# Tuning a minibinder against a Pseudomonas DUF1493 protein

The target is a DUF1493 domain-containing protein from Pseudomonas. Its site combines a helical surface rich in charged side chains with a neighbouring loop that carries a phenylalanine.

Target sequence: MHLAPGFPDDANMRQLMQLLHEEIGLPERKALHLKTAINLDLDCDGADARHLLLALEEQFELDLADFDSYRYFQPEGFDPHLKRRAKGRGDKLPLTIGMLYQAIKLRRWDTRALESL

The starting design, a 72-residue minibinder: SDEDDLTIEELIEAIRFIIKEIRSLQAQLAAAQAAGSSDPEIARLRRKLGRMIRIYQKYLPIAQERLREAQQ

The two are predicted to dock like this:
């Protein structure tokens, strides 16, 4: 696994990258950077996405109340992070490593703030 | 909270899905153990199963209370 220059070198980033490796797998031969989209570039979706979000909540005590899986994934069956009002099924937005890292630092997901990065 | 926004019908469907996933993961874990799968793969299946059981434990009493209220 090769990390691009500028990746934070702190415990939160190390723990996040370990979690991503364990839950969805990371490419060994591609450079990763903060703008890498786990959904669009790494093909995280479906059951893997559901388990990743659950792991994020558990490991980082992350408040995902504002998270809407329809913005980034194609949820099938049950998804505890699904916003009923949003219902969107348009093109997926990128869910980047940088967004996840920032949410971990803030201890909560804020869609408007994180999508403005 | 998102669980407060679910209808009784949506809660029942969510619980049905959760039970199906738990049964699938239990079967996968049993098969992996019988096949002598690697320790990391066994651990991965156990983590997934544990997460789904915790979700089941969270949503089942919510659905039971909502059904009890609807029957009064």
């Amino acid at each position: 696994m090769h990390l691009a220059p500028g990746f934070p070198d702190d415990a939160n980033m190390r723990q996040l990258m370990q979690l991503l490796h364990e839950e969805i797998g990371l490419p060994e031969r591609k450079a990763l950077h903060l703008k890498t989209a786990i959904n669009l570039d790494l093909d995280c979706d479906g059951a893997d996405a559901r388990h990743l979000l659950l792991a994020l909540e558990e490991q980082f005590e992350l408040d995902l109340a504002d998270f809407d899986s329809y913005r980034y994934f194609q949820p099938e069956g049950f998804d505890p992070h699904l916003k009923r009002r949003a219902k969107g099924r348009g093109d997926k937005l990128p869910l980047t490593i940088g967004m996840l890292y920032q949410a971990i630092k803030l201890r909560r997901w804020d869609t408007r703030a994180l999508e403005s990065l | 909270s998102d669980e407060d926004d679910l209808t009784i019908e949506e809660l029942i469907e969510a619980i049905r899905f959760i039970i199906k996933e738990i049964r699938s993961l239990q079967a996968q874990l049993a098969a992996a153990q019988a096949a002598g799968s690697s320790d990391p793969e066994i651990a991965r299946l156990r983590r997934k199963l544990g997460r789904m059981i915790r979700i089941y434990q969270k949503y089942l009493p919510i659905a039971q209370e909502r059904l009890r209220e609807a029957q009064q």

The target's helices present the acidic Glu22, Glu23, Asp48 and Glu58 alongside Arg50, His51 and Leu54, while its loop contributes Gly77, Phe78 and Pro80. The binder meets this site with two helices. Each trial mutates the current lead, meaning the best design so far. All structures and outcomes here are computed predictions, and none has been confirmed by experiment.

1. What does I18H/Y59R do to the starting design? Ile18, on the binder's first helix, only grazes the target's Phe78, while Tyr59, on the second, rests against that ring. The modelled interface deteriorates, and the variant has no reliable placement on the target. More polar side chains probably make poor neighbours for a phenylalanine, though the effects of the two mutations cannot be separated.

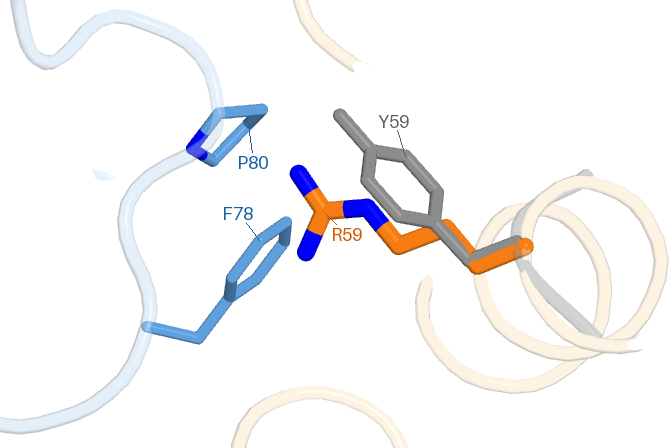
Y59R overlaid on the starting pose, with the old side chain in gray, the new one in orange and the target's Phe78 and Pro80 in blue. In every panel, a dashed line is a polar contact in that particular model; the text counts only contacts that most of the models share.

2. How does D5L/R51E fare? The binder's Asp5 lies in a loop, just within reach of the target's Arg84. Arg51, on the second helix, forms salt bridges with the target's Glu23 and Glu58, hydrogen bonds to His51 and leans on Leu54. With these mutations the modelled interface deteriorates sharply, and no dependable pose emerges. The likely cause is a negative charge placed between target glutamates, although D5L may contribute.

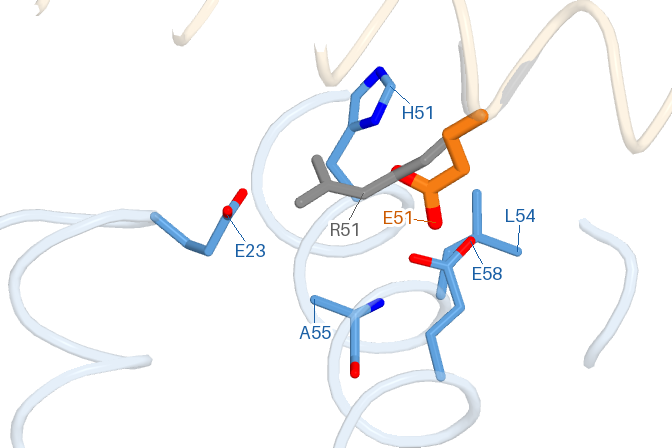
R51E overlaid on the starting pose, among the target's Glu23, His51, Leu54, Ala55 and Glu58.

3. What happens with M52A? Met52, on the binder's second helix, lies against the target's His51. The modelled interface deteriorates, leaving the binder's position uncertain. Alanine offers only a methyl group, which is probably too little to cover the histidine ring.

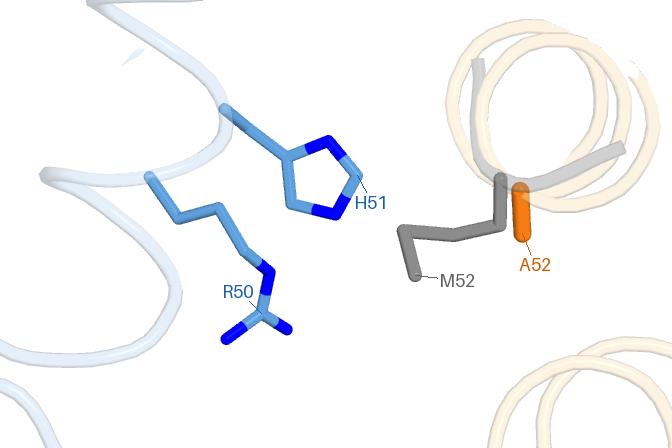
M52A superimposed on the starting pose, beside the target's Arg50 and His51.

4. What comes of A14V/R51H? Ala14, on the first helix, sits against the target's Phe78, and the binder's Arg51 reaches Glu23, His51, Leu54 and Glu58. The result is a deterioration of the modelled interface, with no trustworthy pose to inspect. Histidine is shorter than arginine and mostly neutral, so it would struggle to replace the salt bridges, and valine might crowd Phe78. Either could account for the loss.

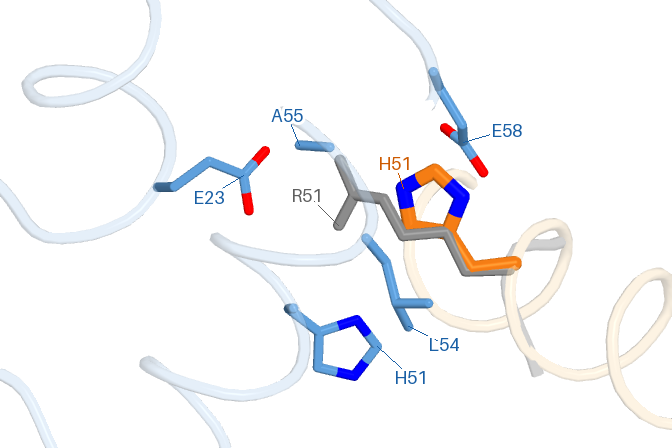
R51H superimposed on the starting pose, with the target's Glu23, His51, Leu54, Ala55 and Glu58.

5. What is the effect of R54H? Arg54, on the second helix, pairs with the target's Glu58. The modelled interface holds about level, and the mutation is not kept. The new histidine finds no lasting partner, and the binder's Arg51 loses its hydrogen bond to the target's His51. The salt bridge from position 54 seems dispensable, perhaps because Arg51 also pairs with Glu58 in this design.

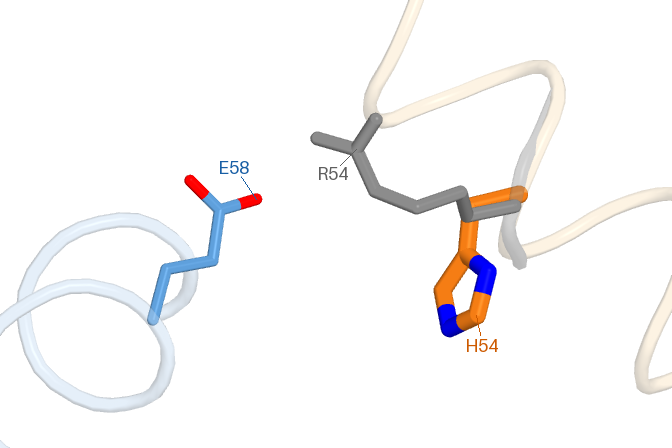
R54H shown with the target's Glu58.

6. How does the design respond to A35E? Ala35 belongs to the first helix and has no persistent contact with the target. The modelled interface is essentially unchanged, so the starting design remains the current lead. Glutamate finds no partner either, and is presumably too distant for its charge to matter.

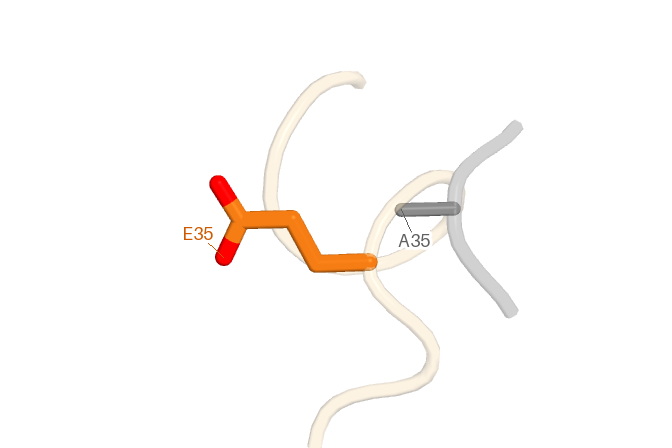
A35E, with no target residue near enough to draw.

7. What does K48R change? Lys48, on the second helix, rests on the target's His51. The modelled interface improves greatly, and this variant becomes the current lead. Arg48 keeps the His51 contact, adds salt bridges to the target's Glu23 and Asp48, and hydrogen bonds to the Glu23 backbone. Since the charge is the same, the gain probably comes from arginine's longer reach and broad guanidinium group, which can serve several partners at once. Other binder residues adjust: Glu21 picks up contacts with His51 as Arg51 gives them up, Arg44 meets Glu23, and Tyr59 slips off Phe78.

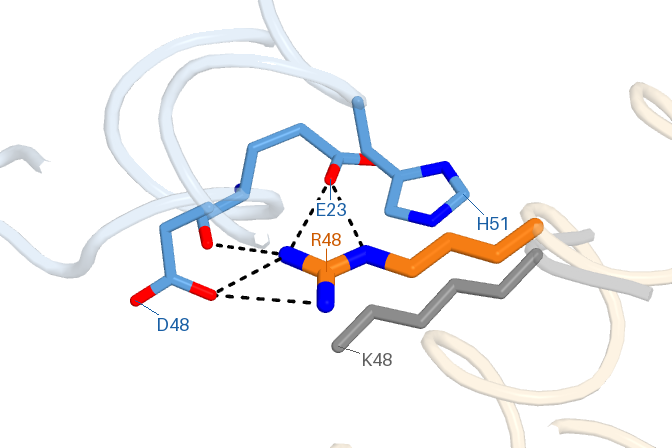
K48R with the target's Glu23, Asp48 and His51.

8. Where does R48W/Y59V take the design? The binder's Arg48 engages the target's Glu23, Asp48 and His51, while Tyr59 has no stable contact in the current lead. Here the modelled interface deteriorates. Trp48 lies against the target's Ala47, Asp48 and His51 and hydrogen bonds to Glu23, but it cannot form salt bridges, and Val59 finds no partner. Bulk seems a poor substitute for charge in this acidic patch, though Y59V may share the blame.

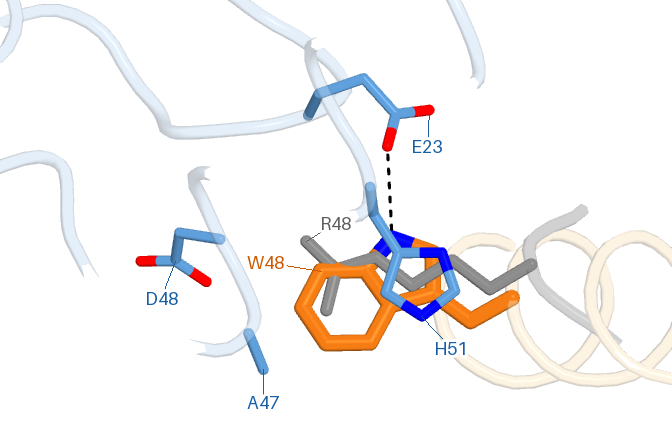
R48W with the target's Glu23, Ala47, Asp48 and His51.

9. What follows from I55L? Ile55, on the second helix, nestles against the target's Leu54. The modelled interface improves, and I55L joins K48R in the current lead. Leu55 itself only brushes Leu54, so its own contacts do not explain the gain. Elsewhere, the binder's Arg44 trades packing against Glu23 for a hydrogen bond to its backbone, Arg48 settles against the target's Asp48, and Glu21 lets go of His51. Leucine's different branching may let the helix seat a little differently.

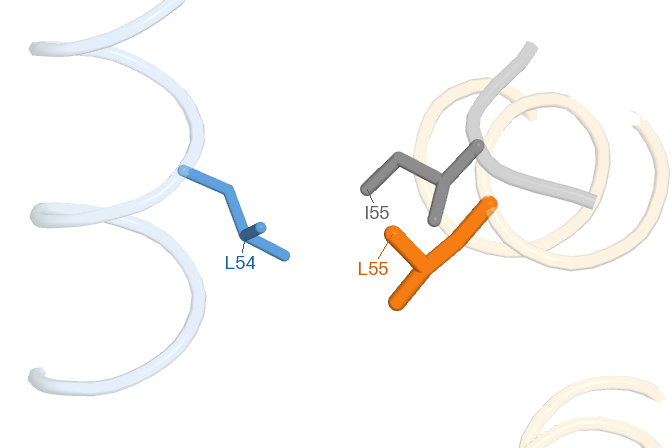
I55L next to the target's Leu54.

10. How does E21W play out? Glu21, on the first helix, forms a salt bridge with the target's Arg50. The modelled interface deteriorates severely, and the binder can no longer be placed with confidence. Tryptophan removes the negative charge that complements Arg50 and adds a large ring that may not fit, both plausible reasons for the loss.

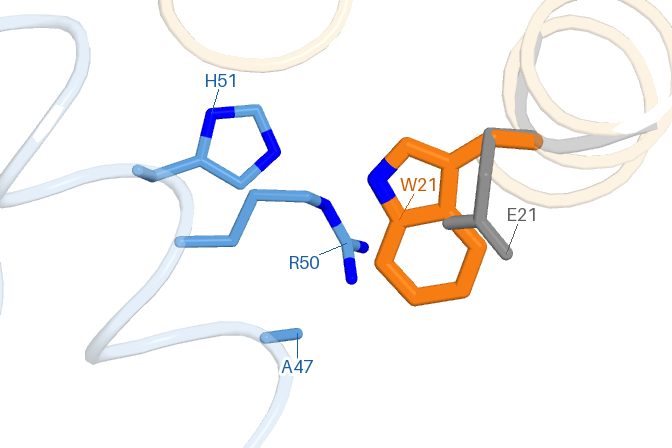
E21W overlaid on the earlier design's pose, near the target's Ala47, Arg50 and His51.

11. What does R44V/M52I bring? On the second helix, Arg44 hydrogen bonds to the backbone of the target's Glu23 and pairs with Asp48, while Met52 lies against the target's His51. The modelled interface improves, and both mutations are carried forward. Val44 rests against the target's Glu22, and Ile52 keeps the His51 contact. The binder's Arg47 switches its salt bridge from Glu23 to Glu22, and Ile18 closes onto the target's Phe78. Compact nonpolar side chains may allow a snugger fit, but this trial alone cannot divide the credit.

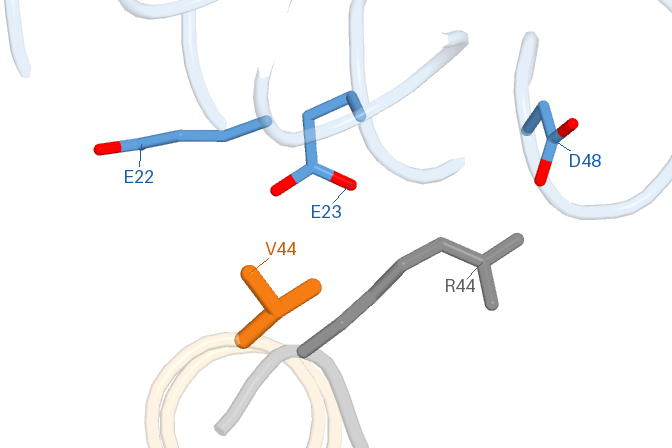
R44V with the target's Glu22, Glu23 and Asp48.

12. What is the result of F17Q/L55F? Phe17, on the first helix, lies across the target's Arg50, Gly77 and Phe78, and the binder's Leu55 skims Leu54, Phe78 and Pro80. A large deterioration of the modelled interface follows, and the pose shifts. Gln17 retains only Phe78, while Phe55 presses against Leu54, Phe78 and Pro80. The binder's Glu21 and Arg47 gain contacts, but Ala14, Val44 and Ile52 lose their packing. Removing one ring may leave a gap, and adding the other may push the binder out of position.

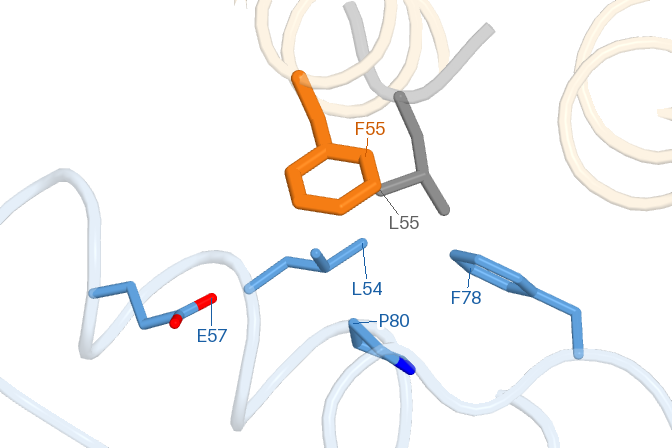
L55F with the target's Leu54, Glu57, Phe78 and Pro80.

13. What if I52M restores the original residue? The binder's Ile52 sits against the target's His51. With methionine back, the modelled interface deteriorates. Met52 still touches His51, but the binder's Ile18 and Val44 lose their packing against Phe78 and Glu22, and Arg47 returns its salt bridge to Glu23. This isolates a benefit of isoleucine, at least alongside Val44. Position 52 seems to favor more bulk than alanine offers, in a stiffer shape than methionine's.

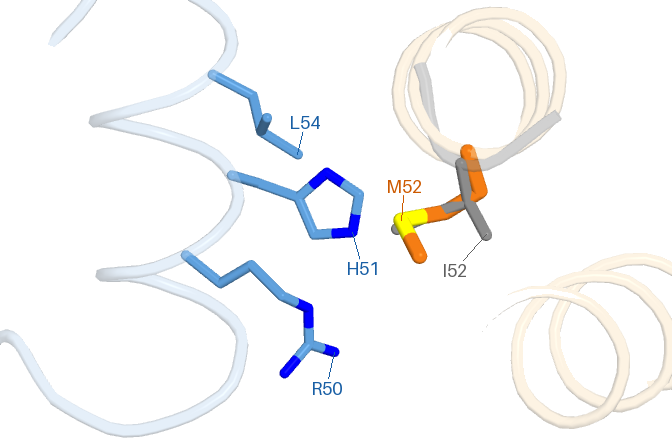
I52M with the target's Arg50, His51 and Leu54.

14. How does D2P affect the design? Asp2, in the binder's N-terminal loop, makes only glancing contact with the target's Lys83. The modelled interface stays much the same, and the current lead stands. Pro2 just grazes the target's Pro80, suggesting that this position is too peripheral for either side chain to count.

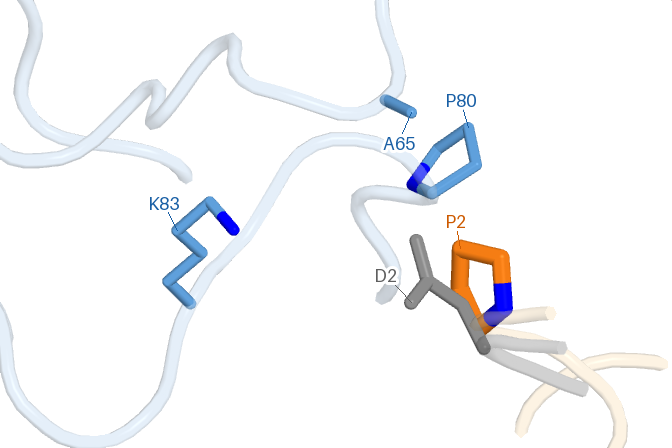
D2P with the target's Ala65, Pro80 and Lys83.

15. What does Y59I do? In the current lead, the binder's Tyr59 is back against the target's Phe78. The modelled interface deteriorates steeply. Ile59 makes no lasting contact, and the binder's Ile18, Val44 and Ile52 all lose their packing. Being hydrophobic is apparently not enough here: tyrosine's long aromatic side chain probably reaches the loop in a way that steadies the wider interface.

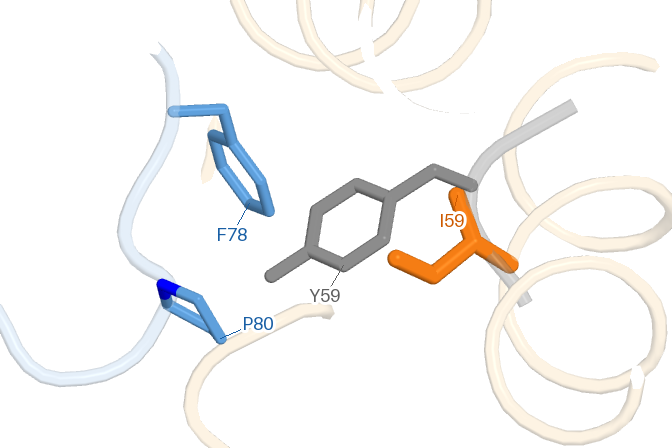
Y59I with the target's Phe78 and Pro80.

16. How does E21D compare? The binder's Glu21 pairs with the target's Arg50, and aspartate offers the same charge on a side chain one carbon shorter. The modelled interface deteriorates. Asp21 keeps the salt bridge and adds a hydrogen bond to the target's His51, but the binder's Ile52 loses its contact with that histidine. The shorter acid may reach its partners at the expense of nearby packing.

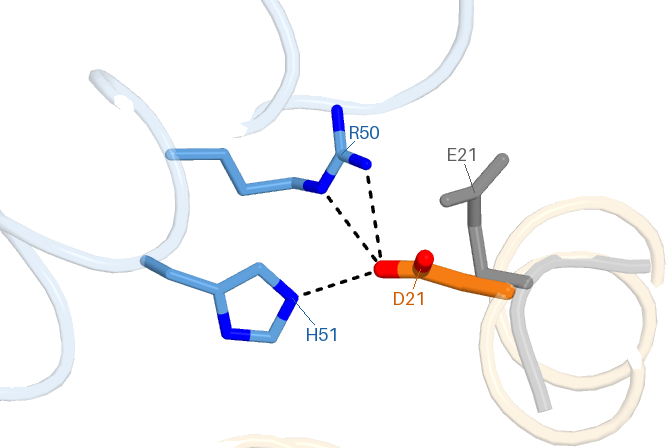
E21D with the target's Arg50 and His51.

The best design overall comes from trial 11 and carries R44V/K48R/M52I/I55L. Its modelled interface is greatly improved over the start and is predicted with confidence.

Final sequence: SDEDDLTIEELIEAIRFIIKEIRSLQAQLAAAQAAGSSDPEIAVLRRRLGRIIRLYQKYLPIAQERLREAQQ

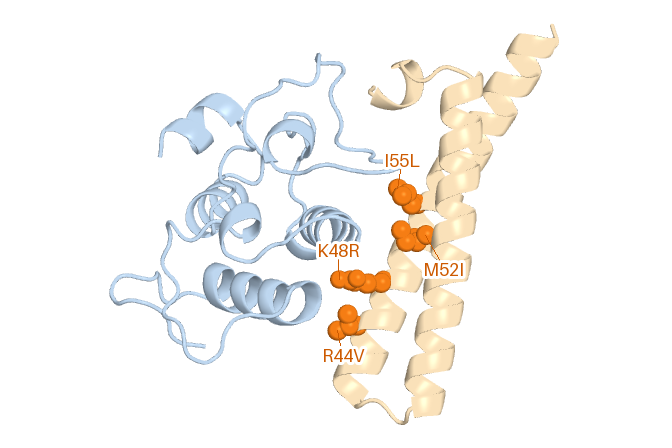
The whole final complex, with the target in pale blue, the binder in pale orange and the side chains that differ from the start as orange spheres.

So what does this target want from a binder? Along its acidic helices, the predictions favor long, positively charged side chains. The clearest case is arginine at binder position 48, which spans the target's Glu23 and Asp48 while resting on His51. The binder's Arg51, which ends up pairing with Glu23 and lying against Leu54 and Ala55, also looks worth keeping, though it is only ever changed alongside another residue. Arg47 and Arg54 pair with the target's Glu22 and Glu58, but Arg54 is replaceable by histidine in the starting design. Opposite the target's Arg50 the charge preference flips, and glutamate at position 21 does better than aspartate or tryptophan.

Around the target's Phe78, the predictions favor a nonpolar and aromatic cradle made of the binder's Ala14, Phe17, Ile18 and Tyr59, with the most direct evidence for the tyrosine. They also prefer medium-sized hydrophobic residues on the second helix: isoleucine at 52 against the target's His51, and leucine at 55, with Val44 accommodated beside Glu22. Positions 2 and 35 appear tolerant. The changes they disfavor are removing the charge at 21, 48 or 51, shortening the side chain at 21 or 52, and giving up the aromatic rings that face Phe78.